# A minibinder interface with a universal stress protein

The target is a universal stress protein from Desulfopila sp. IMCC35006, and the sequence used may be one domain of it. The site comprises a strand near its C-terminus, the flanking helices and nearby loops. The binder is a 64-residue minibinder that meets this site mainly through helix 1, helix 2 and strand 2.

Target sequence: MIRRGIPMKNIQRIVVGIDFSDYSPKILEYASWVAENNSAEIVAVNVINQTRIEEVAADLNDEHFTSEVVQKFIQDETQKRQQQLTELLPQWVSAEVSFRTVVKNGIPYEQILQVVDDEKADILVISSRGRTNFQDYMFGTTAEKIFRHSPISVLSCNLL

Starting binder: MKKKLSKKEKIALEIVKEFEKSKDPAFMLRSPDKKAKELILSVLSYISEQKKKGKNVKLILFID

A model of the two together, with the target as the first chain:
Amino acid sequence: MIRRGIPMKNIQRIVVGIDFSDYSPKILEYASWVAENNSAEIVAVNVINQTRIEEVAADLNDEHFTSEVVQKFIQDETQKRQQQLTELLPQWVSAEVSFRTVVKNGIPYEQILQVVDDEKADILVISSRGRTNFQDYMFGTTAEKIFRHSPISVLSCNLL
Amino acid sequence: MKKKLSKKEKIALEIVKEFEKSKDPAFMLRSPDKKAKELILSVLSYISEQKKKGKNVKLILFID
């Protein structure tokens, strides 16, 4: 084999940020393409947004129950989203590609980049949420923070 | 005549300038869908080669 003379480091782990939007299928298609061509593993991450958690907490009138109810919400939401990821990925990721799913909670860009670091990811795949000509020049807050703070290269797809 | 940069391009240029201070390669690239898979393969090959040289490539690839 021509490649056997020298050990080579290849792309081995891809983190994909999934928000279950209409953009998620296309970024999974690109992540699958990368993984197929590098024998890499996909780690799909979804984040239960801190804003959503704060809304649940704000709807409560009894401070004594706030922490317990919030933790139950996070538990239930984590299980639900874990199942959603497990159902979504096989639809768009090649059967030959290994994947794992991770659900975090907190500030989205921080949690995504924590997964990038914890997983020793080689590349991060996200969407940037543009829908019109004017929106093509605007990033969501999460995407902009990722571009500024990611320690690794980022593929950003804004296609349906 | 100066070309006006979009907000997206201004942000990406700012990020590239900060990363260039480390002397690692930093790029922003843009591709339409129909060329994206070919470009991605080229980019990943480049990232892998630079990593062998101890360099971390910071690339932002827009597919739109």

All structures and binding outcomes here come from computation, not from experiment. Each round applies changes to the template, the best design so far, and compares the variant with it. Changes come in pairs, so their individual effects are uncertain. Residues belong to the binder unless assigned to the target.

## Helix 2 and its surroundings

Round 1 makes K34E and K35E, reversing two charges on helix 2 where neither lysine has a steady contact with the target. Predicted binding is greatly improved, and the variant becomes the template. The glutamates make no steady contact either, but the pose shifts: strand 2 slides along the target strand, and a few packing contacts disappear, including I15 with target R148. Altered charge balance or helix stability may contribute, but the contacts do not explain the gain.

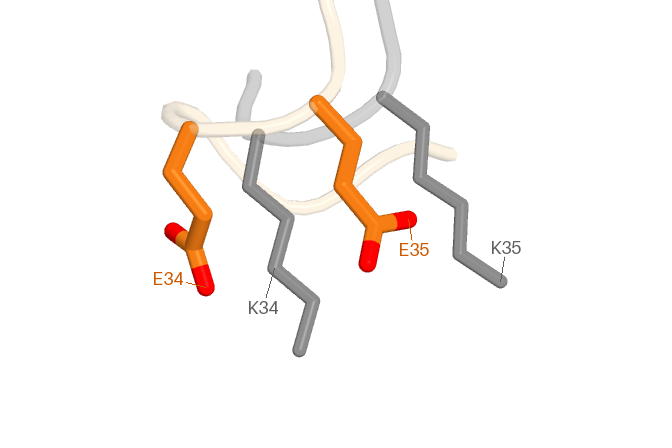
K34E and K35E, with no target residue close enough to draw; close-ups show old side chains in gray, new ones in orange and target residues in blue. In every panel, a dashed line is a polar contact in that particular model; the text goes by what most predictions agree on, which may be fewer bonds.

Round 2 combines F27V, at a strand 1 position without steady contact, with S48V in helix 2, where serine hydrogen-bonds to target N10. The variant ranks far worse. In a different pose, V48 lies against target N10, I11 and D122, while V27 makes no lasting contact. Valine cannot replace the serine hydroxyl, and removing the phenylalanine ring may also disturb the binder's fold.

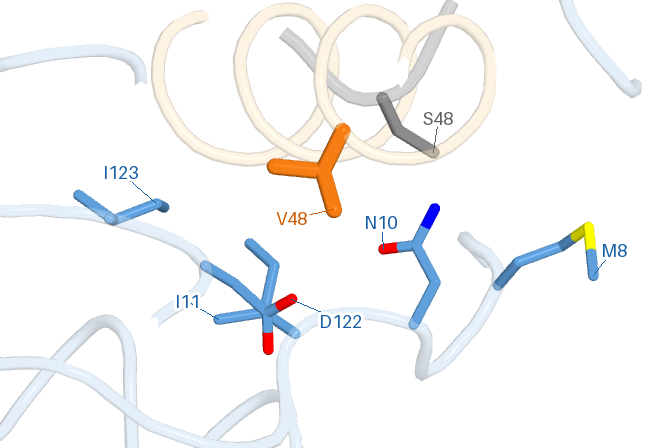
S48V with target M8, N10, I11, D122 and I123.

Round 3 introduces I15R and L41S. I15 in helix 1 rests on target F139, E144 and F147, and L41 in helix 2 on target W33 and N37. The modelled interaction gets weaker. The pose changes, R15 finds no steady partner and S41 only grazes target W33. A charged and a small polar side chain probably cover these aromatic surfaces poorly.

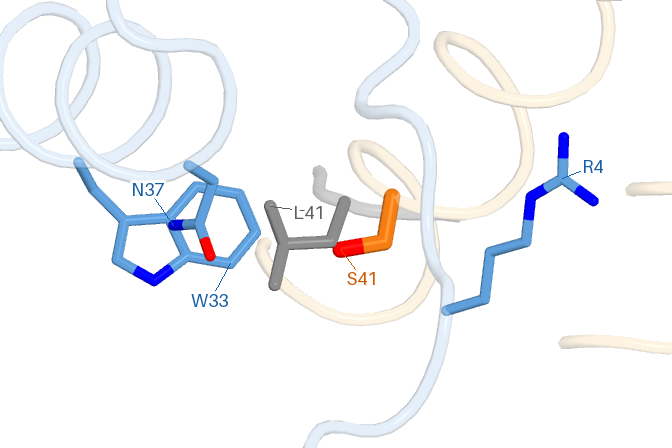
L41S with target R4, W33 and N37.

## Strand 2 and the adjoining helix

Round 4 makes I47Q and I63N. I47 in helix 2 contacts target S153, while I63 in strand 2 packs against target Y30 and L159 and pairs its backbone with target N158 and L160. The variant scores far below the template and yields no reliable pose. Polar amides are probably poor substitutes for nonpolar packing at one or both positions.

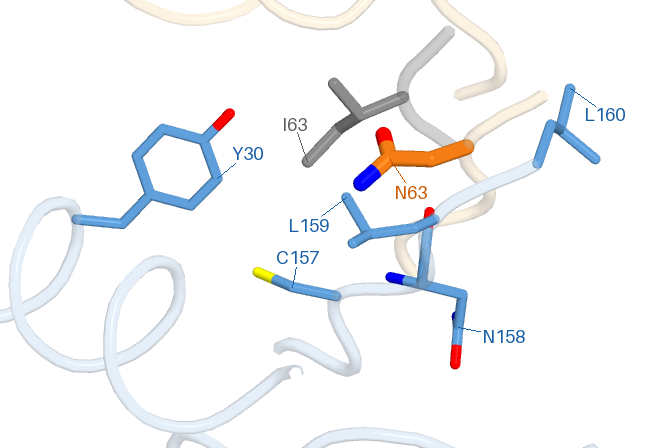
I63N laid onto the template's pose, with target Y30, C157, N158, L159 and L160.

Round 5 tests D33N and K58E. D33 in helix 2 forms a salt bridge with target K26, and K58 in strand 2 lies along target F147 and hydrogen-bonds to its backbone. Predicted binding is sharply reduced, and the binder cannot be placed with confidence. Asparagine lacks the charge for the salt bridge, and glutamate cannot donate the lysine's hydrogen bond. Either loss could matter.

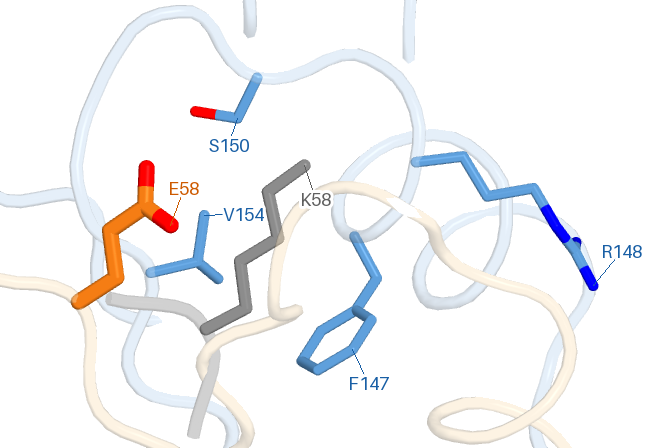
K58E laid onto the template's pose, with target F147, R148, S150 and V154.

Round 6 pairs L41E, at the leucine on target W33 and N37, with I63W, at the isoleucine on target Y30 and L159. This variant is expected to be a much weaker binder. Neither new residue holds a contact. Glutamate, like serine before it, seems ill suited to the tryptophan surface, and an indole may be too bulky for position 63.

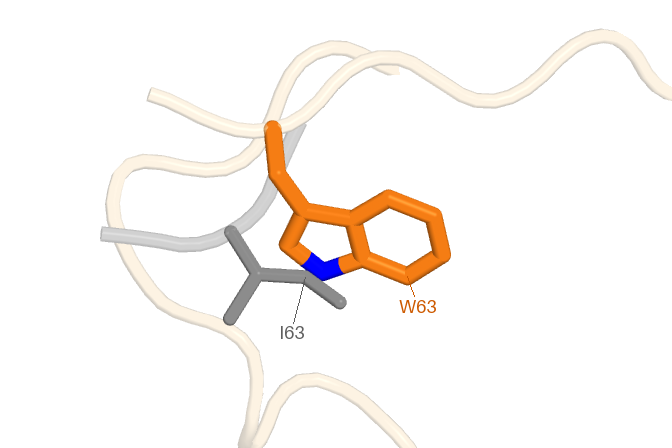
I63W with the old binder laid onto the new pose, and no target residue close enough to draw.

Round 7 makes I40T in helix 2, where isoleucine packs against target Y30, and K58W, at the lysine beside target F147. The design ranks far worse, with no dependable pose. Threonine offers less nonpolar surface to the tyrosine. Tryptophan, like glutamate, may be unable to reproduce the lysine's flexible reach to the target backbone.

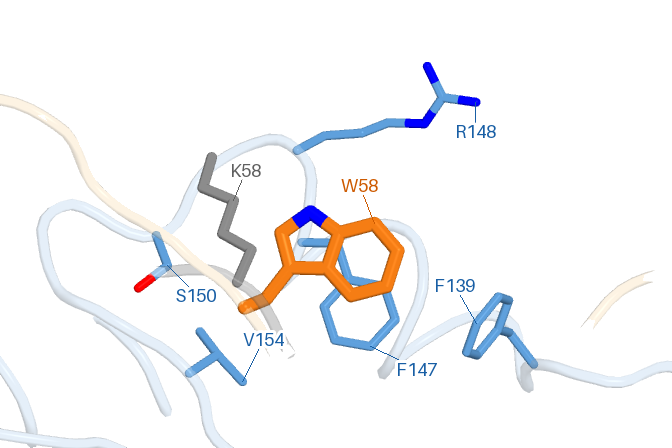
K58W with target F139, F147, R148, S150 and V154.

Round 8 combines N56M and L61Q. N56, in the loop before strand 2, hydrogen-bonds to the backbone of target P151 and touches target I152, while L61 pairs its backbone with target S156 and N158. The modelled interaction gets much weaker, and its geometry is uncertain. Methionine cannot make the asparagine's side-chain hydrogen bond. Glutamine could keep the backbone pairing, but may be too polar for a side chain facing into the interface.

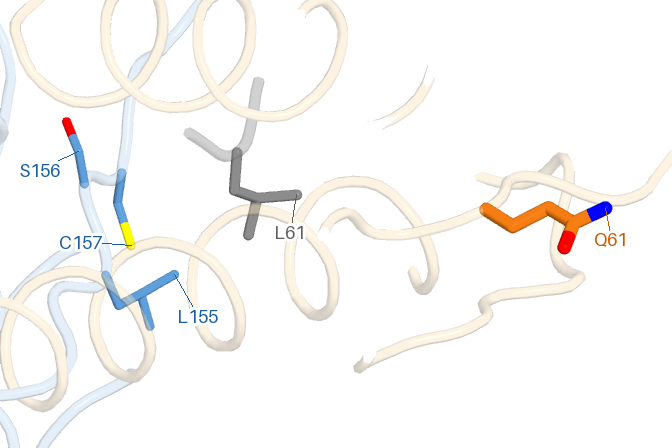
L61Q laid onto the template's pose, with target L155, S156 and C157.

Round 9 makes L59V and I63V in strand 2. L59 pairs with target V154 and S156 and packs against target L155, and I63 pairs with target N158 and L160 while resting on target Y30 and L159. The variant scores above the template and replaces it. The pose shifts, yet both valines keep all these contacts. Valine favors strand geometry and, unlike asparagine or tryptophan at position 63, is both compact and nonpolar, which may help the strands fit together.

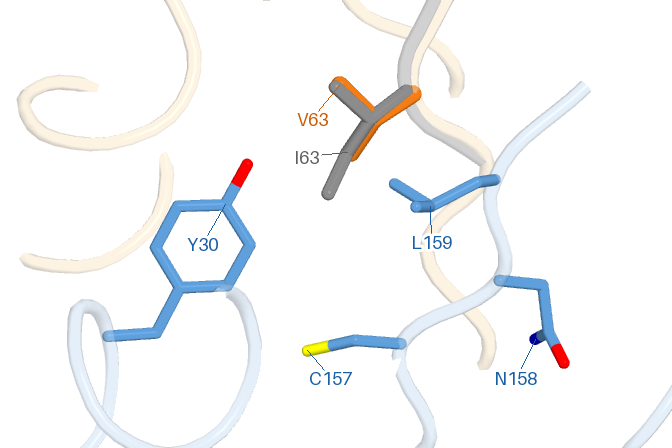
I63V with target Y30, C157, N158 and L159.

## Helix 1 and the edges of the site

Round 10 applies F19L and V57L to this template. F19 in helix 1 packs against target F147, and V57 hydrogen-bonds through its backbone to target S153 and V154. Predicted binding is greatly reduced. The pose shifts, L19 loses its contact and L57 only brushes target S153. I15 also leaves target E144 and F147, and E18 loses its salt bridge to target R148. Losing the aromatic ring may loosen helix 1, and leucine may support the strand less well than valine.

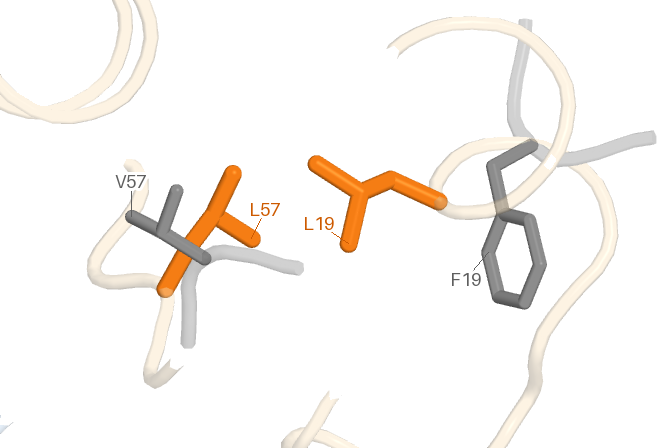
V57L and F19L with the old binder laid onto the new pose, and no target residue close enough to draw.

Round 11 makes S42L and K51R in helix 2. S42 has no steady partner, whereas K51 touches target N10 and forms a salt bridge with target D122. The variant ranks far worse. In a shifted pose, L42 reaches target I2, but R51 gives up the salt bridge and only skims target I152. Helix 1 loses the same I15 and E18 contacts as in round 10. Arginine's broader head may fit poorly despite the conserved charge.

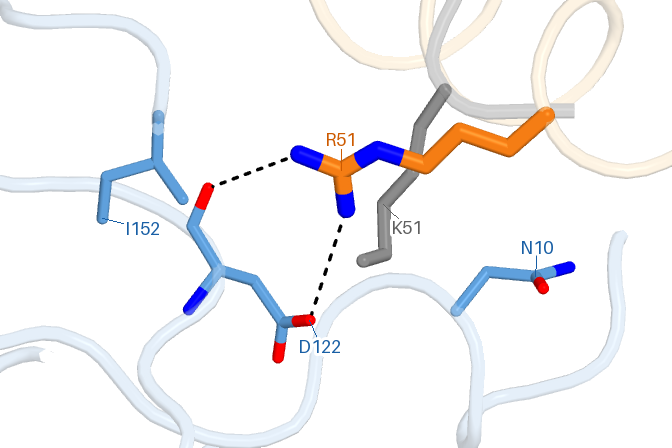
K51R with target N10, D122 and I152.

Round 12 combines S42L, at that non-contacting serine, with F62H in strand 2, where phenylalanine packs against target M138, N158 and L160. The design scores far below the template. L42 makes no lasting contact, while H62 moves to target F139 and S156 and hydrogen-bonds to the latter. These bonds may not repay the lost nonpolar packing, although S42L, shared with round 11, could also be responsible.

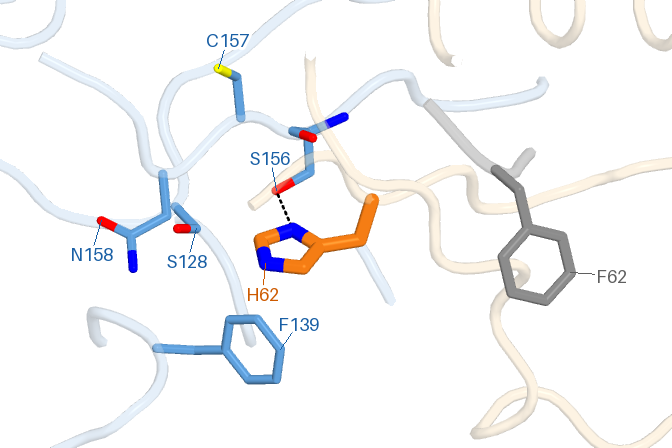
F62H with the old binder laid onto the new pose, and target S128, F139, S156, C157 and N158.

## Strand 2 and its flanking contacts

Round 13 tests S22Y, at a loop serine with no steady contact, and L61I, at the leucine paired with target S156 and N158. The variant is expected to be a weaker binder. Y22 has no steady contact either. I61 keeps the pairing and picks up target L155, which I40 loses. The branched side chain may compete with I40 for that surface, so a preference for strand geometry is evidently not sufficient.

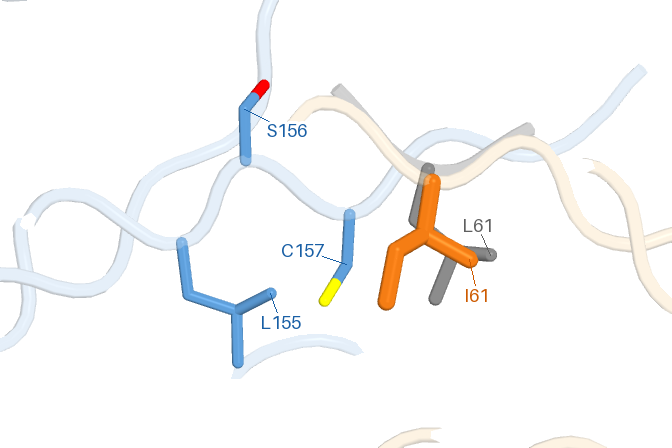
L61I with target L155, S156 and C157.

Round 14 makes I60E and L61F. I60 packs against target F139 and F147, next to the backbone pairing of L61. Predicted binding is reduced. E60 keeps target F147 and hydrogen-bonds to target S128, S156 and N158, while F61 retains the pairing and reaches target Y30. K37, however, loses target Y30 and its salt bridge to target E29. Partly burying a carboxylate may be costly, and the ring may crowd helix 2.

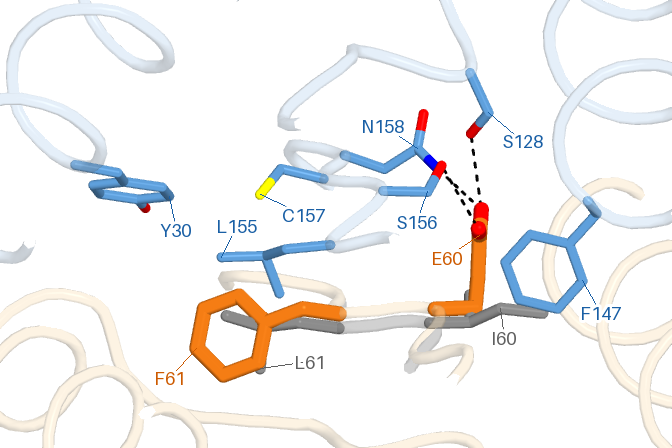
I60E and L61F with target Y30, S128, F147, L155, S156, C157 and N158.

Round 15 pairs R30E, at a strand 1 arginine resting on target L160, with K51R, at the lysine bridging to target D122. The modelled interaction gets much weaker. In a different pose, E30 has no steady partner, and R51 touches target I152 and hydrogen-bonds to the backbone of target P151. Both arginine variants thus lose the salt bridge, which suggests a preference for lysine without isolating it.

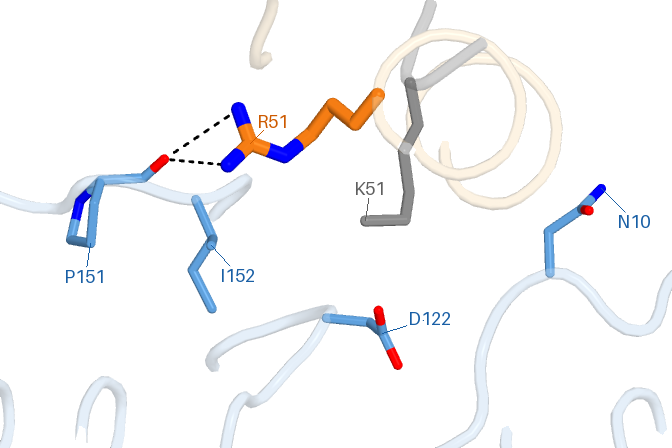
K51R with target N10, D122, P151 and I152.

Round 16 makes K52E in helix 2, where lysine only grazes target N10, and V57N, at the valine bonded to target S153 and V154. The design ranks far worse. E52 packs against target N10, but N57 is left with slight contact to target S153. Strand 2 slips toward its starting alignment, and F19 leaves target F147. Asparagine, like leucine, lacks valine's beta branch and may hold this end of the strand less firmly.

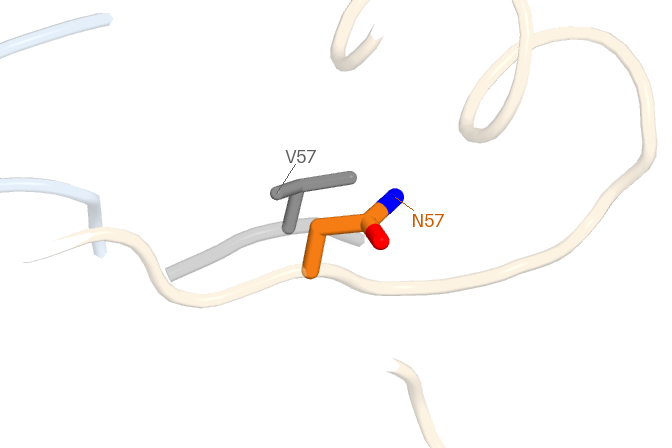
V57N with the old binder laid onto the new pose, and no target residue close enough to draw.

Round 17 combines E18D, at the helix 1 glutamate bridging to target R148, with R30F, at the arginine on target L160. Predicted binding is essentially unchanged, and the template stays. D18 preserves the salt bridge and also packs against target R148, while F30 makes no steady contact. Either acid appears to serve at position 18, and the contact from position 30 seems dispensable.

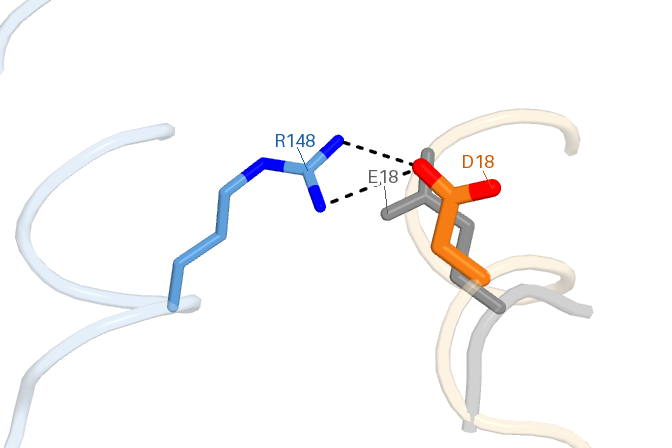
E18D with target R148.

Round 18 introduces I40Q and I60L. I40 rests on target Y30 and L155, and I60 on target F139 and F147. The variant scores far below the template. It adopts a different pose in which neither new residue holds a contact. Glutamine, like threonine, is probably too polar for position 40, while position 60 may depend on isoleucine's shape as well as its nonpolar character.

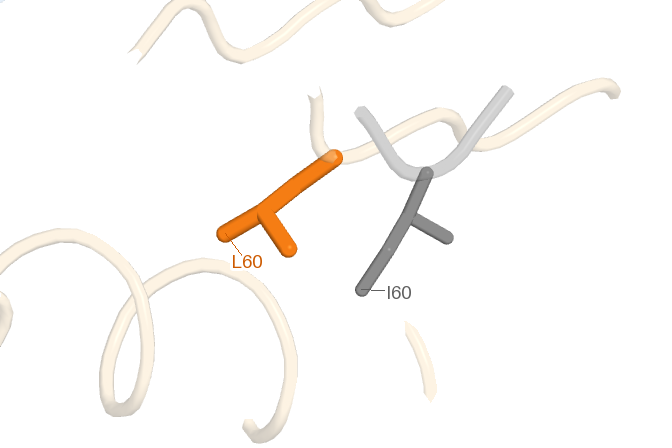
I60L with the old binder laid onto the new pose, and no target residue close enough to draw.

Round 19 makes V57L and L61R, at residues whose backbones pair with target V154 and with target S156 and N158, respectively. Predicted binding is greatly reduced, and no convincing pose emerges. Leucine again removes the beta branch at position 57, and arginine would probably push a long, charged side chain into a nonpolar part of the interface.

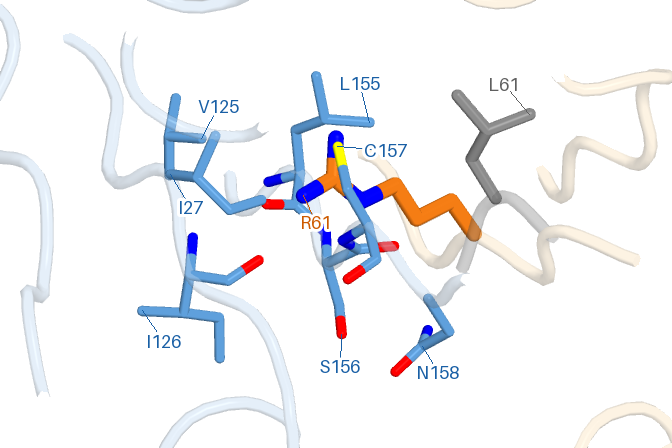
L61R laid onto the template's pose, with target I27, V125, I126, L155, S156, C157 and N158.

## The binding surface as a whole

The best design is the round 9 variant, carrying K34E, K35E, L59V and I63V. It ranks far better than the starting binder, and its interface is predicted with confidence.

Final binder: MKKKLSKKEKIALEIVKEFEKSKDPAFMLRSPDEEAKELILSVLSYISEQKKKGKNVKVILFVD

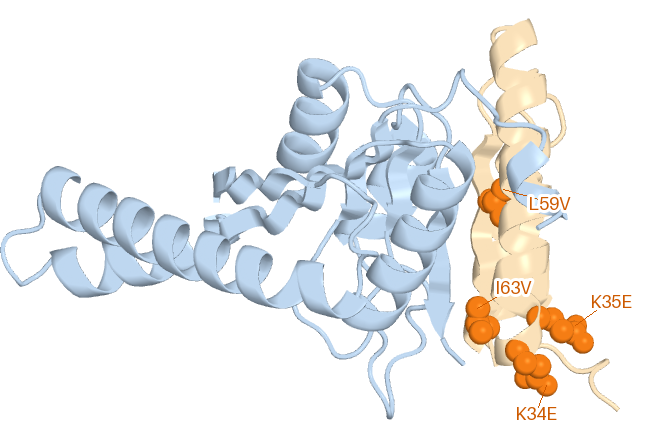
The whole final complex, with the target in pale blue, the binder in pale orange and side chains that differ from the start as orange spheres.

The predictions favor a binder strand that pairs with the target from V154 to L160. Within it, they favor valine at 57, 59 and 63, isoleucine at 60, leucine at 61 and phenylalanine at 62. Nonpolar helix residues flank the strand: I15 and F19 cover target F147, I40 covers target Y30 and L155, and L41 covers target W33.

Around this core, the favored polar contacts are an acid at 18 for target R148, D33 for target K26, K37 for target E29, S48 for target N10 and K51 for target D122, with N56 and K58 bonding to the target backbone. Glutamates at 34 and 35 are favored together, for reasons the contacts leave open.

Because the changes are paired, the cautions for single positions remain inferences. The predictions argue against polar or charged side chains on the nonpolar patches, larger ones at 61 and 63, and the assumption that a conservative change such as K51R or L61I preserves the fit.